# Reading the interface between a minibinder and a CBS domain protein

A tyrosine stands out among the leucines, isoleucines and alanines of one helix in our target, a CBS domain protein from the Terrabacteria group. What should a 63-residue minibinder offer such a surface?

The target sequence: MTSPVLVSHDSFIQDAIITLFMYDADVLYVIDEEQLLLGILSRKDLLRASLNTNIDSTPVAVCMTRMPHIKTCHKDMNILEAAALLQDFAIDSLPIVDKEEERSILGTVTKSALLDYIIQQARKAEVNR

The starting binder: MKKNKIPFIFPGKITKKEIKEALEVGEKMLDKLIKEAKDDEDKKEYKEKYELISEAKEWLKKN

In silico complex, binder last:
Amino acid sequence: MTSPVLVSHDSFIQDAIITLFMYDADVLYVIDEEQLLLGILSRKDLLRASLNTNIDSTPVAVCMTRMPHIKTCHKDMNILEAAALLQDFAIDSLPIVDKEEERSILGTVTKSALLDYIIQQARKAEVNR
Amino acid sequence: MKKNKIPFIFPGKITKKEIKEALEVGEKMLDKLIKEAKDDEDKKEYKEKYELISEAKEWLKKN
């Protein structure tokens, strides 16, 4: 699990593009004033926005995938369920949210991190034999 | 200063059956990642993970 890269919902697309490159991120999570998750922006979303809008004056909220359509996970989710969501979903990461406040983002799980975890678990089974 | 570990756990211990299923899913993910990789360094990394998964699958098949 890694720390999410966040942008404020008041941010413009230009700000989001800069943030994505500065953190070498695959996705950005859009939050409100209370730091609650409102949406998600992928590299593809930002590229599309840059071609179709004025990036210095268009808010990220115009282009983001909104919360009801975002697949999320909890830290108690089964590894196979998380893998299925990552495999079936167009993004490379899943936000990890709090069970009590599902808009409270705690972190992310990426395909790379999940793959490393799977390999680690398989090695433990091999050694413990 | 060390980066703090963010607590994230999958519930319970993973069973041998679940490991076998996870290895299959991981292999499919890596097939796609290798095909879509634009960077030779990333592609090499994904191929290395693919080999590790293949070795684990073979071991589990024998045992």
């Amino acid at each position: 699990m890694t720390s999410p890269v966040l942008v404020s919902h008041d941010s413009f697309i230009q700000d989001a593009i800069i943030t994505l490159f500065m953190y070498d991120a695959d996705v950005l999570y859009v939050i409100d004033e209370e730091q609650l998750l409102l949406g998600i922006l992928s590299r593809k979303d930002l590229l599309r926005a840059s071609l179709n809008t004025n990036i210095d004056s268009t808010p990220v909220a115009v282009c983001m995938t909104r919360m009801p359509h975002i697949k999320t996970c909890h830290k108690d989710m089964n590894i196979l369920e998380a893998a299925a969501l990552l495999q079936d979903f167009a993004i490379d990461s899943l936000p990890i949210v709090d069970k009590e406040e599902e808009r409270s983002i705690l972190g992310t799980v990426t395909k790379s991190a999940l793959l490393d975890y799977i390999i680690q678990q398989a090695r433990k089974a091999e050694v413990n034999r | 200063m060390k980066k703090n570990k963010i607590p994230f756990i999958f519930p319970g211990k993973i069973t041998k059956k679940e490991i076998k299923e996870a290895l299959e899913v991981g292999e499919k993910m890596l097939d796609k990642l290798i095909k879509e990789a634009k960077d030779d360094e990333d592609k090499k990394e994904y191929k290395e993970k693919y080999e590790l998964i293949s070795e684990a699958k073979e071991w589990l098949k024998k045992n």

Every structure and outcome here comes from computer prediction, and none has been confirmed by experiment.

At the start, the binder's loop lays F10 against the target's N78, I79, L114 and Y117. Its first helix runs past target L80, A83, L115, I118 and A122. Its second touches target I119 and forms a salt bridge from binder K49 to target D116. All swaps are in the binder, and each variant is compared with the parent sequence, the best design up to that point.

## K2S and K3N

What is the predicted verdict on K2S with K3N? Neutral, so the parent stays. Neither loop position touches the target steadily, before or after, which probably explains why the two positive charges are dispensable.

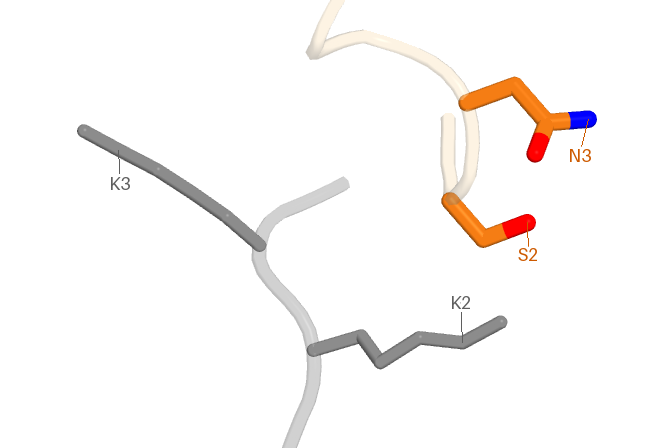
K2S and K3N, with the old binder overlaid on the new pose, old side chains in gray, new ones in orange and no target residue (blue in these close-ups) near enough to draw. Each close-up shows one of several predicted models, with close polar atoms joined by dashes; the text counts only contacts that most of the models share.

## E18R, K28R and A56F

Would E18R, K28R and A56F make a stronger or a weaker candidate? Much weaker, the prediction suggests, and no reliable pose emerges. In the parent, binder E18 rests on target L80, while K28 and A56 only graze target Q87 and A122. A phenyl ring may crowd position 56, but the charge reversal at 18 could also be responsible.

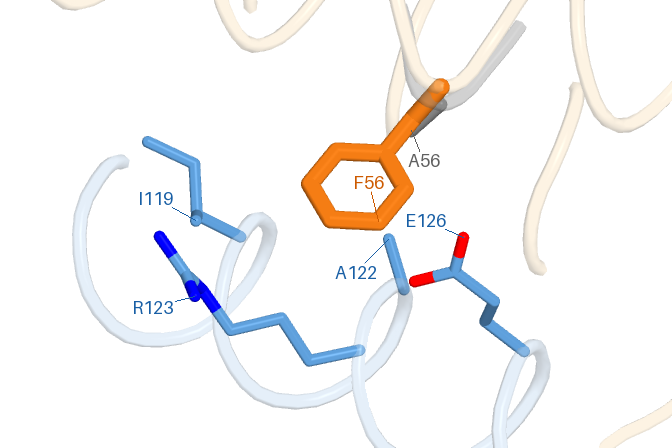
A56F with target I119, A122, R123 and E126.

## I9F and K61E

Can you tell whether I9F with K61E is predicted to bind better, worse or the same? About the same, and we keep the parent. Binder I9 brushes target K75 and D76; the ring brushes K75, M77, V109 and L114 without settling in, and neighbouring F10 loses target I79 and Y117. Position 61 makes no lasting contact with either charge.

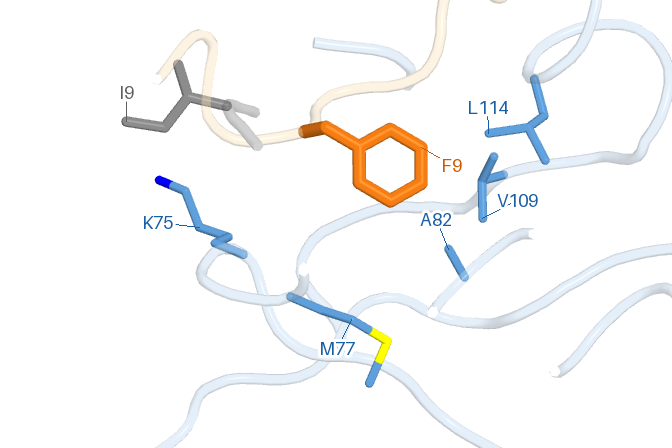
I9F with target K75, M77, A82, V109 and L114.

## F8K, M29V and L30A

Do F8K, M29V and L30A give the target a stronger predicted partner? Yes, and this variant becomes the parent sequence.

Lysine at 8 gives up the ring's contacts with target M1, K75 and I96. Valine at 29 keeps target L115 and trades A83 and Q87 for L86, while alanine at 30 only skims L115, where leucine had packed. The binder shifts, bringing its A22 onto target I79 and its V25 onto A83, although F10 leaves target I79 and Y117. Shorter side chains may let the first helix seat better, but no single swap can take the credit.

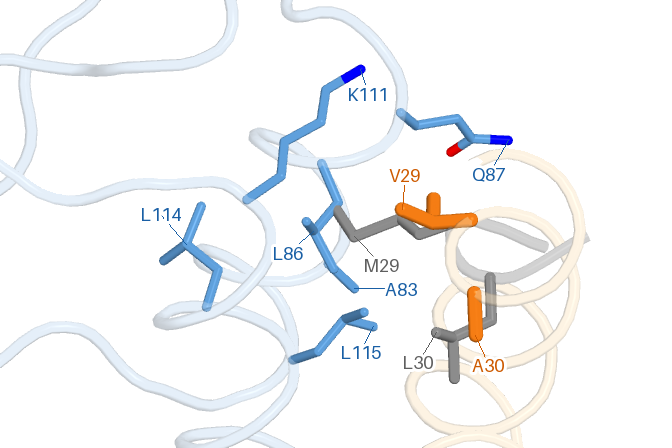
M29V and L30A with target A83, L86, Q87, K111, L114 and L115.

## L33K, K49I and A56K

Suppose I claim that L33K, K49I and A56K improve predicted binding: do you agree? You should disagree, because it is far worse, with no dependable pose. Binder K49 lies across target L115 and I119 and pairs with D116, a salt bridge that isoleucine cannot make. The other swaps put charges where binder L33 grazes target L115 and A56 grazes A122 and E126, so the bridge is only one suspect.

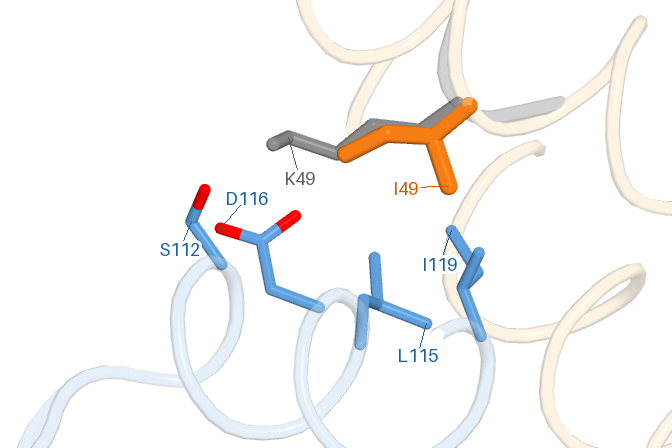
K49I overlaid on the parent's pose, with target S112, L115, D116 and I119.

## V29T, A56D and W59F

How does the prediction judge V29T, A56D and W59F? Severely detrimental: the binder cannot be placed with confidence. Threonine brings a hydroxyl to where valine meets target L86 and L115. Aspartate at 56 would sit near the like charge of target E126, and phenylalanine shrinks the ring that rests on that glutamate. Any of these could contribute.

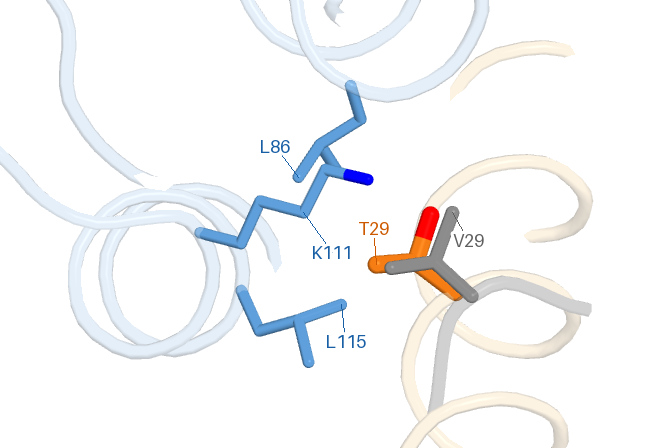
V29T overlaid on the parent's pose, with target L86, K111 and L115.

## E18V and V25A

Would E18V with V25A be a stronger or a weaker candidate? Weaker, by prediction, so the parent stands. Valine at 18 still covers target L80, as glutamate did. Alanine at 25 keeps target Q87 but no longer reaches A83, which suggests that this small target residue needs a larger partner.

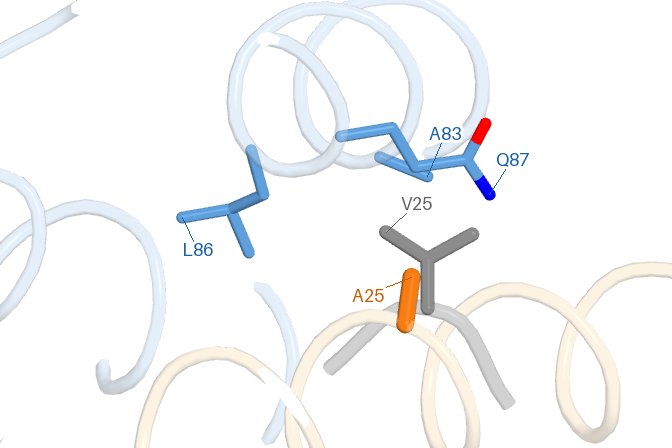
V25A with target A83, L86 and Q87.

## L33F and L52F

Are L33F and L52F together predicted to be better, worse or the same? Worse, even though both rings add contacts. Position 33 goes from grazing target L115 to pressing on it and K111, and position 52 adds target R123 to I119. But the binder moves: its I14 and A22 leave target I79, and its E18 leaves L80. Bulk in one place may be prying the interface open in another.

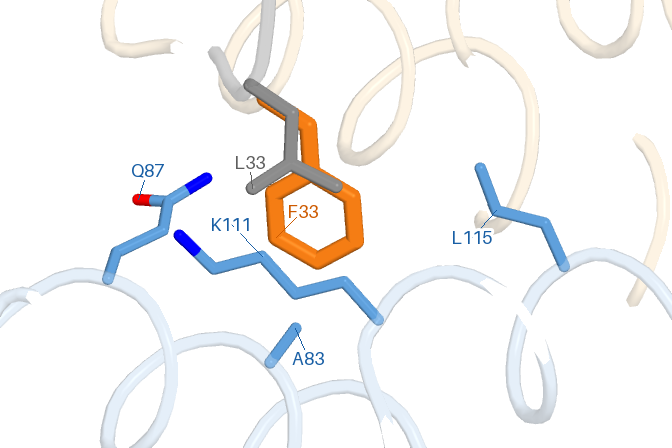
L33F with target A83, Q87, K111 and L115, the old binder overlaid on the new pose.

## E18Q and Y46N

Could E18Q with Y46N give the target a stronger partner? No, a far weaker one is predicted, without a trustworthy pose. Glutamine is about the size of the glutamate on target L80, and binder Y46 hardly reaches target S112. The contacts do not explain so large a loss.

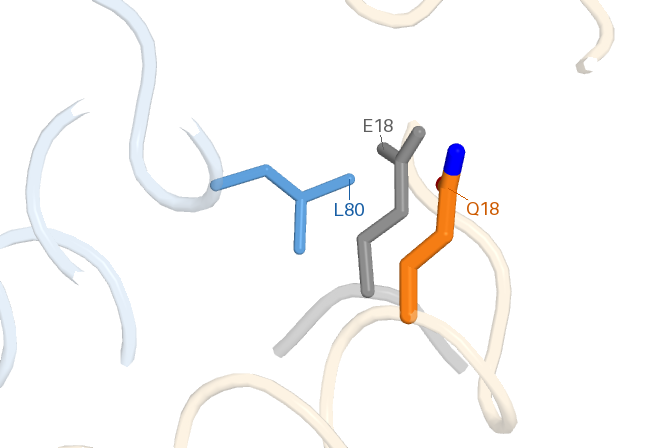
E18Q overlaid on the parent's pose, with target L80.

## A22P and L23A

Agree or disagree: A22P with L23A should bind better? Disagree; the predicted binding is much worse, and the pose is uncertain. Binder A22 sits on target I79 and L23 on target A122. Proline lacks the backbone hydrogen a helix needs, and alanine removes most of leucine's nonpolar surface, so both the helix and its packing may suffer.

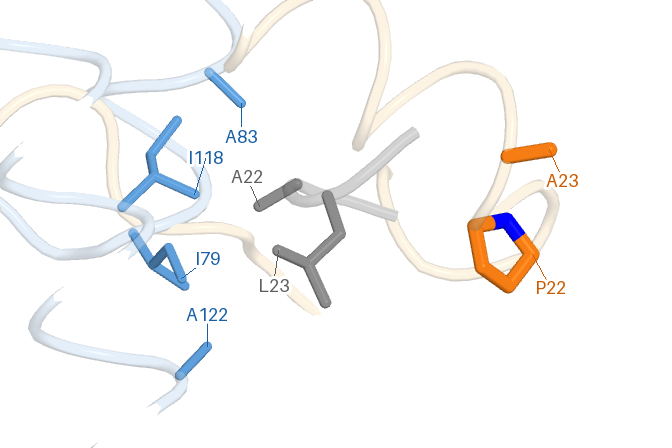
A22P and L23A overlaid on the parent's pose, with target I79, A83, I118 and A122.

## I14L, L23F and E45D

What is the computed verdict on I14L, L23F and E45D? Strongly detrimental, with no credible pose. The swaps reshape the side chain on target I79, enlarge the one on A122 and shorten one that just reaches S112. Both smaller and larger residues at binder position 23 have now accompanied large losses, hinting at a snug fit, though neither came alone.

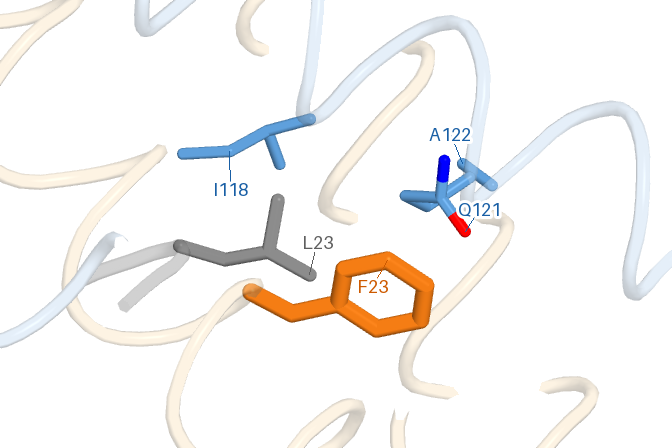
L23F with target I118, Q121 and A122.

## I14V, V29Q and L33F

Do you expect I14V, V29Q and L33F to make a stronger or a weaker candidate? Far weaker, says the prediction, which finds no convincing pose. L33F allowed a pose earlier, so suspicion leans toward the other two. Valine at 14 offers less to target I79, and glutamine at 29, like threonine, brings a polar group toward target L86 and L115.

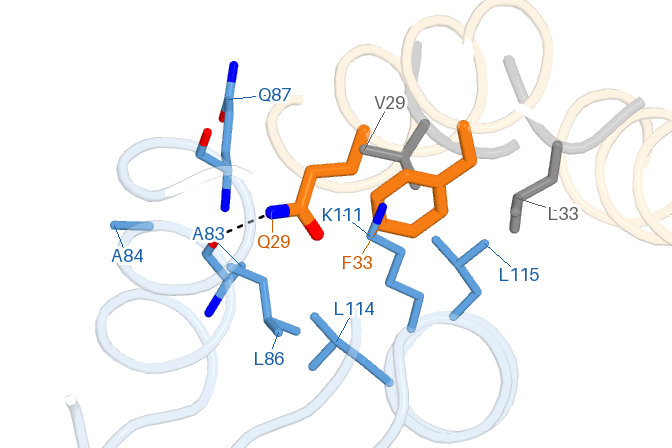
V29Q and L33F with target A83, A84, L86, Q87, K111, L114 and L115.

## E18S and L52H

Is E18S with L52H better, worse or the same in predicted binding? Worse. Histidine keeps leucine's contact with target I119 and adds a hydrogen bond to R123, but serine scarcely reaches target L80. As the binder shifts, its F10 regains target I79, while I14 and A22 lose it and V29 leaves target L86. The new bond apparently does not repay the cost.

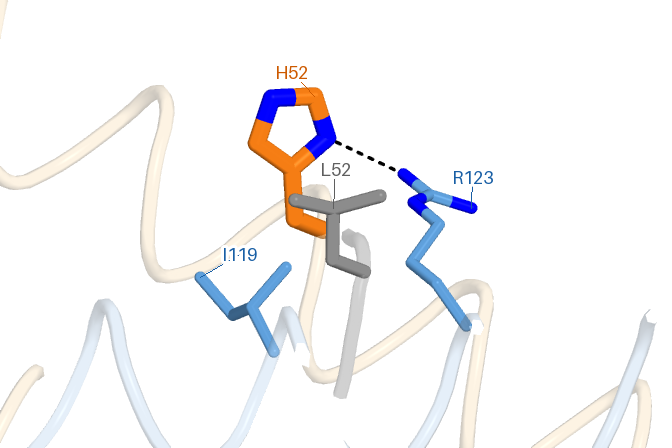
L52H with target I119 and R123.

## I19L and L52K

Would you check whether I19L with L52K offers a stronger predicted partner? It does, and both swaps pass into the parent sequence.

Leucine at 19 reaches target Q121 as well as A122. Lysine at 52 still lies on target I119, presumably through its hydrocarbon stem. The pose adjusts, and binder F10 gains target N78 and I79, now sitting among A82, V109, L114 and Y117 too, with a backbone hydrogen bond to Y117. That seating may outweigh the contacts lost by binder I14, L23 and V29, though we cannot say which swap produces it.

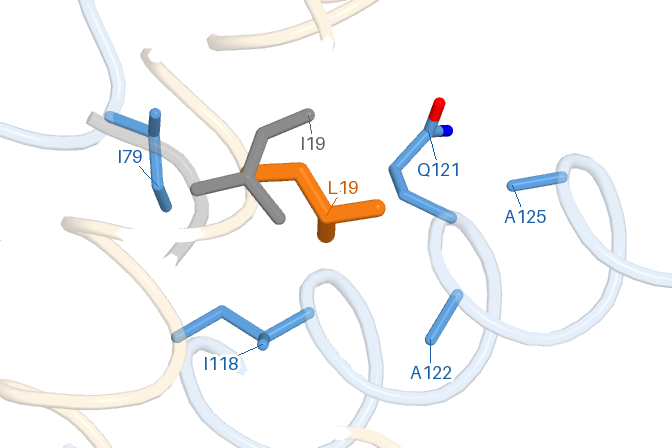
I19L with target I79, I118, Q121, A122 and A125.

## F10W, E18Y and A22L

I propose that F10W, E18Y and A22L improve binding; does the prediction agree? It disagrees: the variant is worse. Tyrosine at 18 firms up a faint contact with target L80, and leucine at 22 adds target I79 and L80 to I118. Tryptophan at 10, however, holds none of phenylalanine's contacts in the shifted pose. The larger ring probably does not fit.

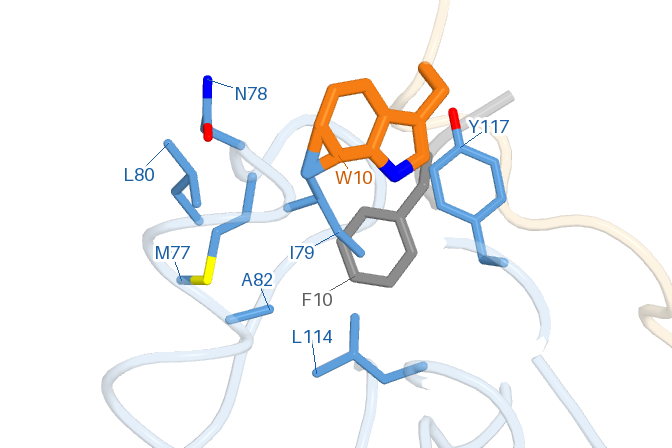
F10W with target M77, N78, I79, L80, A82, L114 and Y117.

## F10V, L19V and V25M

And the predicted verdict on F10V, L19V and V25M? Detrimental. Valine at 10 also loses steady contact with the target, perhaps because it is too short. Valine at 19 keeps target A122 but drops Q121, while methionine at 25 adds target Q87 to A83. The binder shifts and regains some older contacts, which seem not to make up for the missing ring.

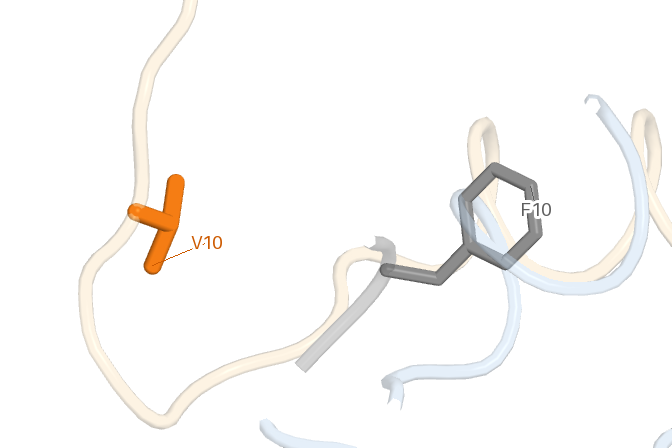
F10V with the old binder overlaid on the new pose and no target residue near enough to draw.

## E21Q, A22L and V25I

Would E21Q, A22L and V25I make a stronger or a weaker candidate? Stronger, the prediction suggests, and we carry all three forward.

Glutamine at 21 keeps glutamate's contact with target L80. Leucine at 22 spans target I79, L80 and I118, where alanine reached only I118, and isoleucine at 25 adds target Q87 to A83. Binder F10 stays in place, gaining target A113 while losing N78 and A82, and binder P11 settles on target I79 and Y117. Fuller nonpolar packing is a plausible cause. A22L made the same contacts alongside F10W and E18Y, so that earlier loss more likely came from its companions.

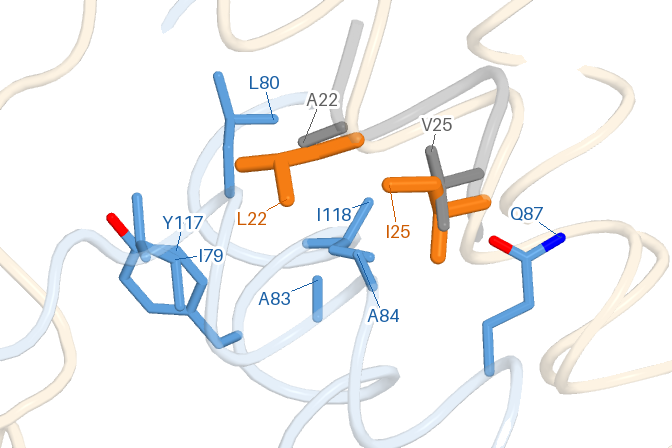
A22L and V25I with target I79, L80, A83, A84, Q87, Y117 and I118.

## What does this target want from a binder?

The best design overall combines F8K, I19L, E21Q, A22L, V25I, M29V, L30A and L52K. It has a confidently modelled interface and is predicted to bind far better than the start.

Its sequence: MKKNKIPKIFPGKITKKELKQLLEIGEKVADKLIKEAKDDEDKKEYKEKYEKISEAKEWLKKN

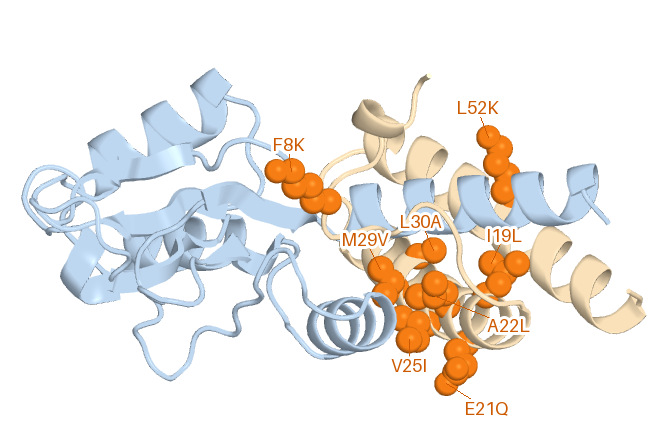
The whole final complex, with the target in pale blue, the binder in pale orange and side chains that differ from the start as orange spheres.

In the binder's loop, the predictions favor phenylalanine at 10, set against target I79, V109, A113, L114 and Y117. Beside it, the backbone of P11 hydrogen-bonds to target Y117, and that of G12 to target Q121 and K124.

Along the first helix, they favor medium-sized nonpolar side chains: leucine at 19 for target Q121 and A122, leucines at 22 and 23 around I118, isoleucine at 25 for A83 and Q87, and compact valine and alanine at 29 and 30 for L115. On the second helix, the favored design keeps K49 paired with target D116, K52 and I53 on target I119, and W59 on target A125, E126 and R129.

The predictions disfavor variants that resize F10 or L23, replace E18 or K49, put proline at 22, make 29 polar, enlarge A56, or place rings at 33 or 52. Because swaps always came in groups, these warnings are inferences. Added contacts alone are no guide: the favored designs appear to be those in which the loop and both helices fit the target together.